# Redesigning a Small Binder Against a Cupin, One Round at a Time

The target is a cupin from Pseudomonadota.

Target sequence: MSPDQHPDPIRREFEDNHLNGNVGSTLVSETDRLRVWHIALPPGERLPVHKHVLDYFWTALSEGKSRSHYMDGQVTEHEYAVGETKHFEFGRGEFMMHDLENIGDTELRFVTVEMKNGENEPLEVN

Starting binder sequence: RDRFRLRSSARGPRTPAGVLAYVYDHLSRYRLFDDPDDPAAEEDIARVLRIVYYLFSGELGDFYPQ

In silico complex, binder last:
Amino acid sequence: MSPDQHPDPIRREFEDNHLNGNVGSTLVSETDRLRVWHIALPPGERLPVHKHVLDYFWTALSEGKSRSHYMDGQVTEHEYAVGETKHFEFGRGEFMMHDLENIGDTELRFVTVEMKNGENEPLEVN
Amino acid sequence: RDRFRLRSSARGPRTPAGVLAYVYDHLSRYRLFDDPDDPAAEEDIARVLRIVYYLFSGELGDFYPQ
């Protein structure tokens, strides 16, 4: 696995952000069971590398296009439709780290719901 | 290295009402609680739905559910 293939600042973020649990732009609500995030990225803006350890899903609130970088050096692009939803699950000690960049020309928006009933404890958020 | 399971992927209905229905159904199936009759879990689901409703409207600044 080699994030060393990514350009800075992304390469450095993978080195530095192993405790970054801020998986969205704004933490909208938190209870004993859930964290609810809003992601709102103007064109060209990005959410820096963050770490998912909780089971979560996102639902797109806008159309748009993104680019994300991964721990294994892969880079993916995705085109979203309103209402598109993906749900990810993590076993004990498992995680995913990636960034999210808006490479489209309109604002990219999601709601992201993290569920606390899985195998891992939440990371700190600020 | 990254390890996770993609549980589901859906294109979604594209309307606000359809998105709310999908999110409700998704949260209900994902078992947020050990007891399905637990009122705290139903409160959390309702809270998420209210948040999604207002975020979909684009008026986040005036909306913070209790």
């Amino acid at each position: 696995m080699s994030p060393d293939q990514h350009p800075d600042p992304i390469r450095r973020e993978f080195e530095d952000n192993h405790l970054n649990g801020n998986v969205g732009s704004t933490l909208v609500s938190e209870t004993d069971r859930l964290r609810v995030w809003h992601i709102a990225l103007p064109p060209g803006e990005r959410l820096p590398v963050h770490k998912h350890v909780l089971d979560y899903f996102w639902t797109a609130l806008s159309e748009g296009k993104s680019r994300s970088h991964y721990m294994d050096g892969q880079v993916t692009e995705h085109e979203y439709a309103v209402g598109e939803t993906k749900h990810f699950e993590f076993g004990r000690g498992e995680f995913m780290m990636h960034d999210l960049e808006n490479i489209g020309d309109t604002e990219l928006r999601f709601v992201t719901v993290e569920m606390k009933n899985g195998e891992n404890e939440p990371l700190e958020v600020n | 290295r990254d390890r996770f399971r993609l549980r589901s992927s859906a294109r979604g209905p594209r309307t606000p009402a359809g998105v709310l229905a999908y999110v409700y159904d998704h949260l209900s199936r994902y078992r947020l609680f050990d007891d399905p009759d637990d009122p705290a879990a139903e409160e959390d689901i309702a809270r998420v739905l209210r948040i999604v409703y207002y975020l979909f409207s684009g008026e986040l600044g005036d909306f913070y559910p209790q």

Everything reported here about structure and binding was computed, and none of it was measured in an assay.

1. The first round made one substitution, E59V, in a loop near the binder's C-terminus. Relative to the baseline, which at this point was the starting design, E59V was predicted to leave complex formation with the target unaffected. E59 had no lasting contact with the target, and neither did V59. Exchanging a charged side chain for a greasy one probably mattered little because the position lay outside the interface. The baseline stayed as it was.

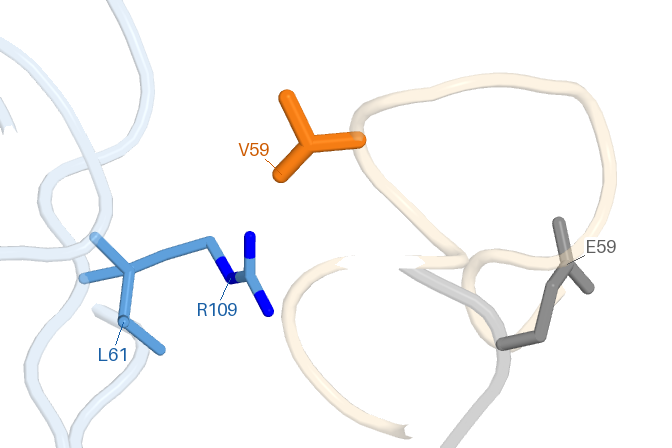
E59V, with the old side chain in gray, the new one in orange and target residues L61 and R109 in blue; the old binder is laid onto the new pose. Throughout, dashed lines are the polar contacts of just the one model drawn; the discussion ignores those that don't recur across predictions.

2. The second round tested G12D, in the loop between the binder's first strand and first helix. With G12D adopted, the target was predicted to be held more weakly. G12 had only brushed the target's G83 and E84, while D12 made no steady contact. The binder also shifted, and its D2 lost its contacts with the target's M71, M96 and M97. Placing an acid near the acidic E84 may have been unfavorable. G12 was kept.

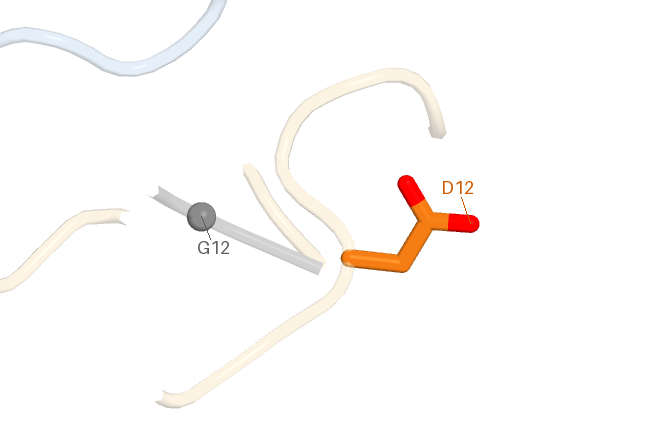
G12D, with the old binder laid onto the new pose; no target residue is close enough to be drawn.

3. The third round paired R5G, in the binder's first strand, with R14V, in the loop that follows. The double variant was scored, and the predicted verdict was detrimental. R5 had shared a backbone hydrogen bond with the target's E89, which G5 lost. R14 had formed a salt bridge with E63, whereas V14 touched V82 instead. The binder shifted, and D2 again came away from M71, M96 and M97. Both substitutions removed a positive charge that had sat near a target acid, a plausible cause, though the pair cannot be separated. The baseline did not change.

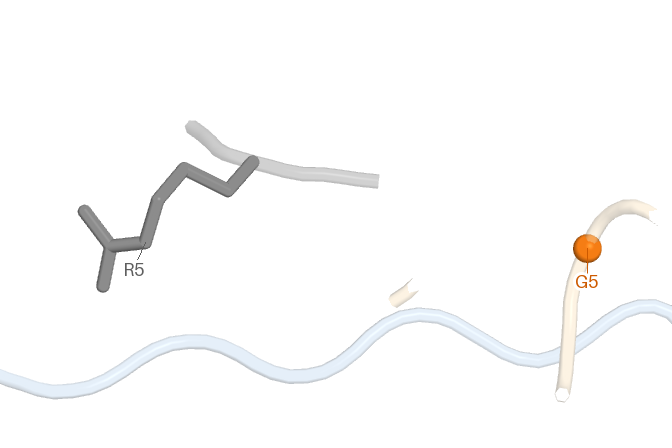
R5G, with the old binder laid onto the new pose; no target residue is close enough to be drawn.

4. The fourth round combined D2Y, in the N-terminal loop, with F56Y, in the second helix. With D2Y and F56Y, the overall complex was predicted to be just as tightly bound. Y2 kept the contacts of D2 with M71, M96 and the backbone of M97, and added D72, F95 and the backbone of M71. Y56 still rested on L61 and V82, but the binder's L55 lost its contact with L61. The contacts do not explain why the gains at Y2 brought no predicted benefit. The baseline was retained.

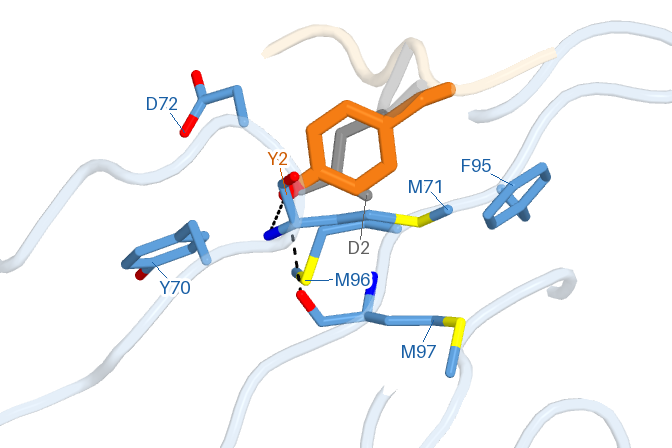
D2Y beside target residues Y70, M71, D72, F95, M96 and M97.

5. The fifth round tried P16L, in the binder's first helix. Relative to the baseline, P16L was predicted to leave complex formation with the target unaffected. Neither P16 nor L16 had a steady contact with the target, so the position probably offered little to gain or lose. P16 remained.

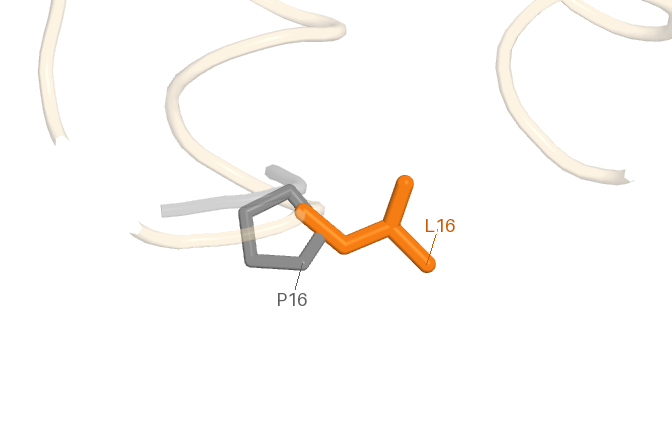
P16L, with no target residue close enough to be drawn.

6. The sixth round joined R3Y, in the N-terminal loop, to G58E, in the C-terminal loop. With both adopted, the target was predicted to be held more weakly. Y3 still lay against the target's E94 and kept the backbone hydrogen bond with F95; position 58 had no steady contact before or after. The contact pattern therefore explains little. One possibility is that arginine's positive charge suited the acidic E94 better than tyrosine's neutral ring, but G58E cannot be excluded as a cause. Neither substitution was carried forward.

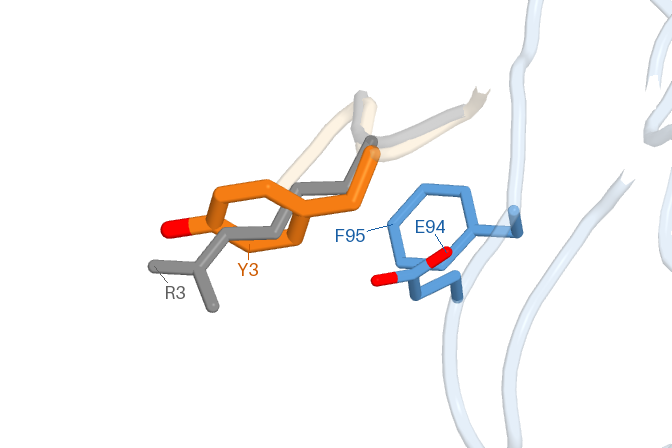
R3Y beside target residues E94 and F95.

7. The seventh round paired R1Q, at the binder's N-terminus, with L60V, in the C-terminal loop. The double variant was scored, and the predicted verdict was inconsequential. R1 had rested on the target's M1; Q1 gave that up for faint contact with M71 and F95. Position 60 did not touch the target in either version. The contact at R1 was probably too peripheral to count for much. The baseline stood.

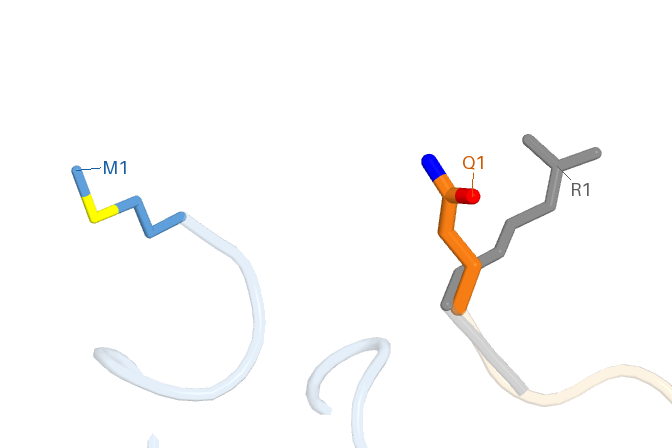
R1Q beside target residue M1.

8. The eighth round combined R3N, in the N-terminal loop, with V19Y, in the first helix. With R3N and V19Y, the overall complex was predicted to be more loosely bound. N3 gained a hydrogen bond to E94 and kept its backbone pairing with F95, while Y19 reached T59 and V111. Elsewhere, D2 lost its hydrogen bond to M97, L27 left F57 and D44 left L34. As with tyrosine at this position, asparagine removed the positive charge facing E94, which may have contributed, but the larger side chain at position 19 may have done so too. The baseline was unchanged.

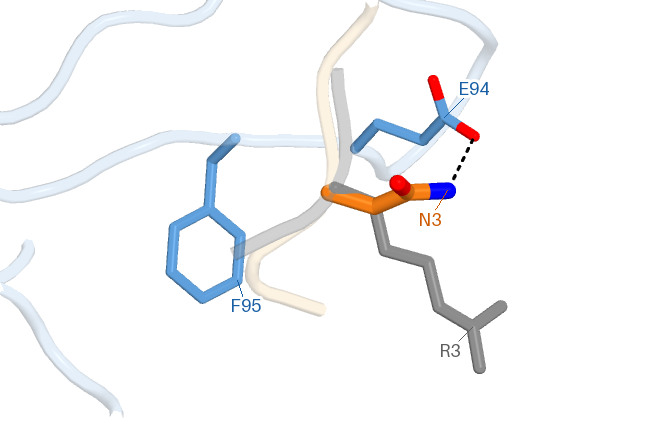
R3N beside target residues E94 and F95.

9. The ninth round tested L6W, in the binder's first strand. Relative to the baseline, L6W was predicted to disfavor complex formation with the target. L6 had touched both K86 and F88; W6 kept only K86, and D2 lost its contacts with M71, M96 and M97. Tryptophan was probably too large for this site. L6 was kept.

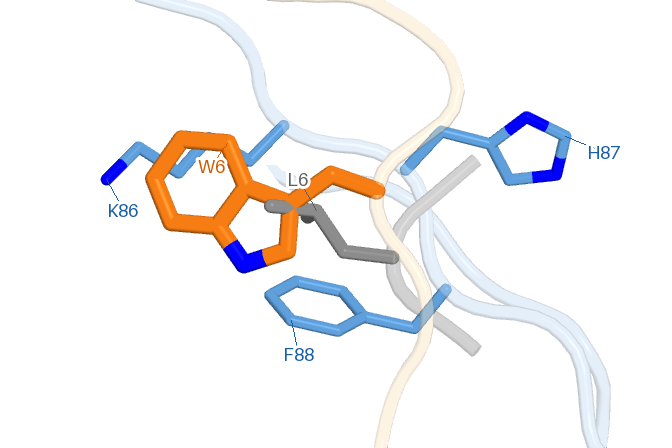
L6W beside target residues K86, H87 and F88.

10. The tenth round joined L6M, in the first strand, to L27N, in the first helix. With both adopted, the target was predicted to be held much more weakly. M6 preserved the contacts with K86 and F88, and N27 still touched F57. The binder's Y30, however, lost its hydrogen bond to D55 and its contact with M115. A polar asparagine against the aromatic F57 is a likely weakness, although the round did not isolate it from L6M. The baseline was again retained.

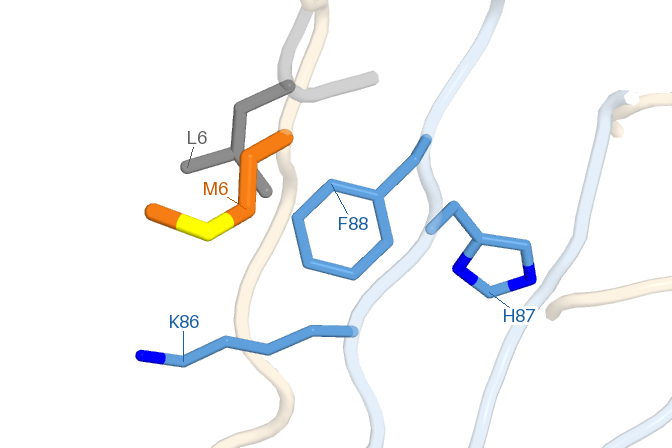
L6M beside target residues K86, H87 and F88.

11. The eleventh round paired R5L, in the first strand, with L27F, in the first helix. The double variant was scored, and the predicted verdict was detrimental. L5 kept the backbone hydrogen bond with E89, and F27 still lay against F57. D2 lost M96 and M97, and Y30 lost its hydrogen bond to D55. Leucine, like glycine before it, took a positive charge away from the neighborhood of E89, a possible reason; the bulk of F27 is another. Neither was adopted.

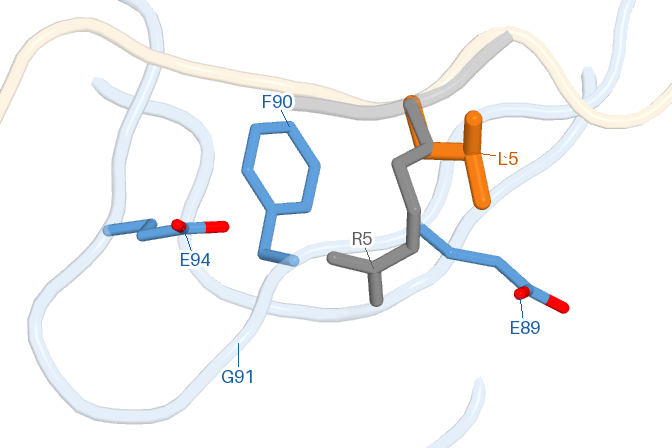
R5L beside target residues E89, F90, G91 and E94.

12. The twelfth round tried Y54D, in the binder's second helix. With Y54D, the overall complex was predicted to be just as tightly bound. Neither side chain had a steady contact with the target, which probably accounts for the result. A new salt bridge between the binder's R3 and the target's E94 brought no predicted gain. Y54 remained.

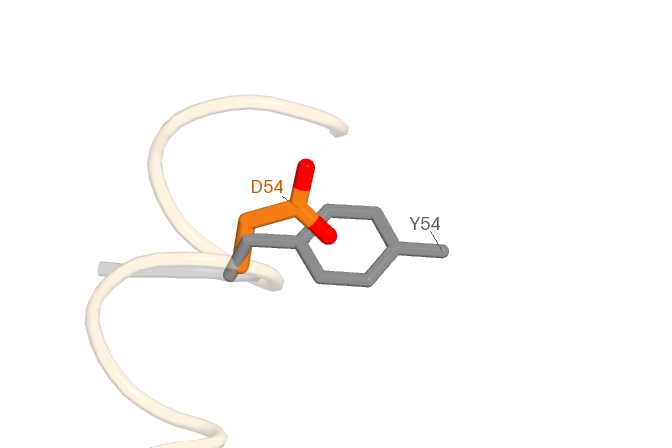
Y54D, with no target residue close enough to be drawn.

13. The thirteenth round combined R31F, in the first helix, with R47E, in the second. Relative to the baseline, R31F and R47E were predicted to favor complex formation with the target. R31 had barely met N117, whereas F31 lay against R33, L34, M115 and N117. R47 had only grazed S29 and T31; E47 formed a hydrogen bond with S29. L32 gave up L34 and M115, but L27 gained M115. An aromatic ring probably suited the greasy L34 and M115 better than a charged arginine, though the two substitutions were not tested apart. Both were carried into a new baseline.

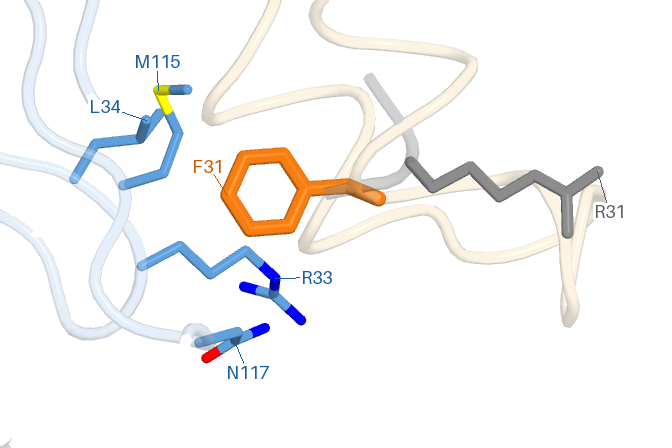
R31F beside target residues R33, L34, M115 and N117.

14. The fourteenth round added H26E, in the first helix. With H26E adopted, the target was predicted to be held more tightly. H26 had touched F57 and hydrogen-bonded to H87. E26 kept the hydrogen bond to H87 but left F57, which the binder's Y22 then covered while making its own hydrogen bond to H87. An acid facing a histidine may be the more favorable partner, since histidine can carry a positive charge. H26E joined the baseline.

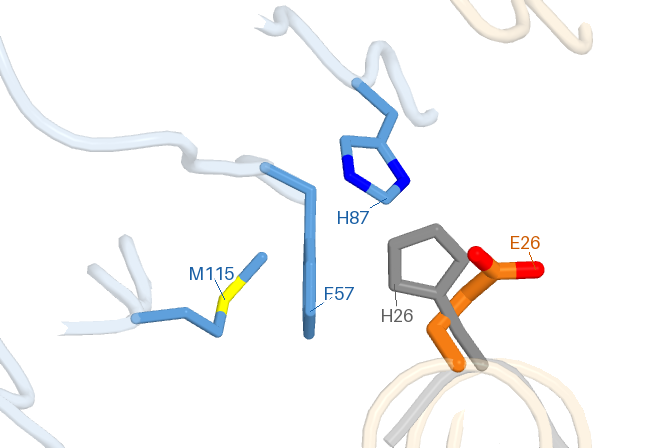
H26E beside target residues F57, H87 and M115.

15. The fifteenth round returned to E59V, now in the improved background. The variant was scored, and the predicted verdict was inconsequential. Position 59 still had no steady contact with the target in either version, consistent with a site outside the interface. The baseline kept E59.

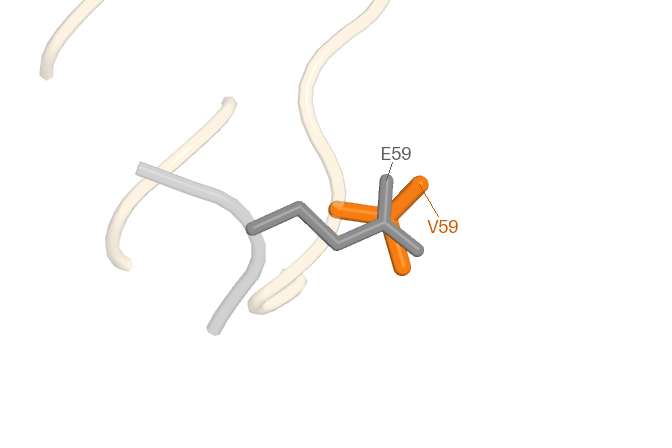
E59V in the newer background, with no target residue close enough to be drawn.

16. The sixteenth round paired L27M, in the first helix, with I51F, in the second. With L27M and I51F, the overall complex was predicted to be much more loosely bound. M27 held on to L34 and F57 but lost M115; F51 kept V28 but lost V36. Y22 also lost its hydrogen bond to H87. The new side chains, one more flexible and one bulkier, probably filled these greasy sites less well, but their shares cannot be divided. The baseline was unchanged.

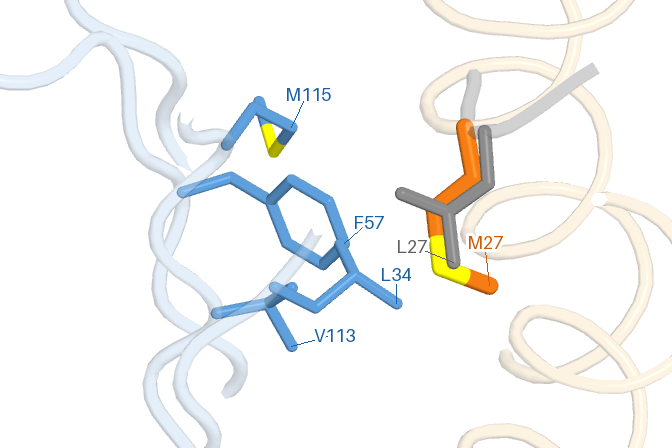
L27M beside target residues L34, F57, V113 and M115.

17. The seventeenth round tested V23L, in the first helix. Relative to the baseline, V23L was predicted to strongly disfavor complex formation with the target. L23 still touched F57, as V23 had, but S8 lost its backbone hydrogen bond with H87, S9 left K86 and V19 left T59. The slightly larger leucine may have been too big for this spot. V23 was kept.

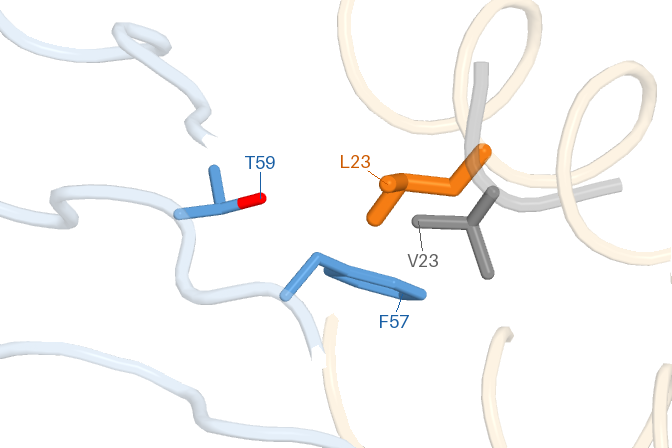
V23L beside target residues F57 and T59.

The best design overall was therefore the baseline from round 14, carrying R31F, R47E and H26E. It was predicted to bind far better than the starting design.

Final binder sequence: RDRFRLRSSARGPRTPAGVLAYVYDELSRYFLFDDPDDPAAEEDIAEVLRIVYYLFSGELGDFYPQ

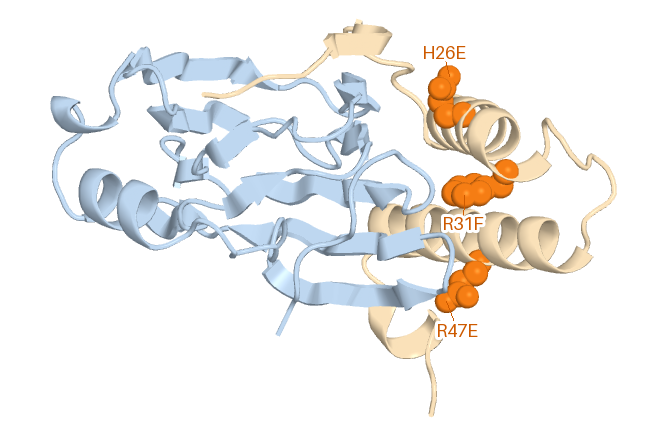
The whole final complex, with the target in pale blue, the binder in pale orange and the side chains that differ from the start as orange spheres.

**What this target wants from a binder**

The predictions favor a binder whose first strand pairs with the target's strand from T85 to E89, with a medium-sized greasy side chain at position 6 over K86 and F88; tryptophan there was predicted to be worse. Arginines at positions 3 and 5, near the acidic E94 and E89, are best left alone, although every replacement was tested alongside another substitution. Position 12 favors glycine over aspartate.

On the first helix, V23 and L27 face the greasy patch around F57. V23 did not tolerate even leucine, and asparagine, phenylalanine and methionine at position 27 all appeared in weaker pairs. Position 26 favors an acid facing H87. Position 31 appears to want an aromatic side chain over L34 and M115, and position 47 a glutamate near S29, though those two were only tested together. I51, beside V28 and V36, is probably better not enlarged.

Positions 16, 54 and 59 do not touch the target, and changing them was predicted to bring nothing. What to avoid, then, is bulk in snug greasy sites, polar groups against F57, and loss of positive charge beside the target's acids. D2 also deserves watching: its contacts with M71, M96 and M97 were lost, wholly or partly, in several of the weaker variants.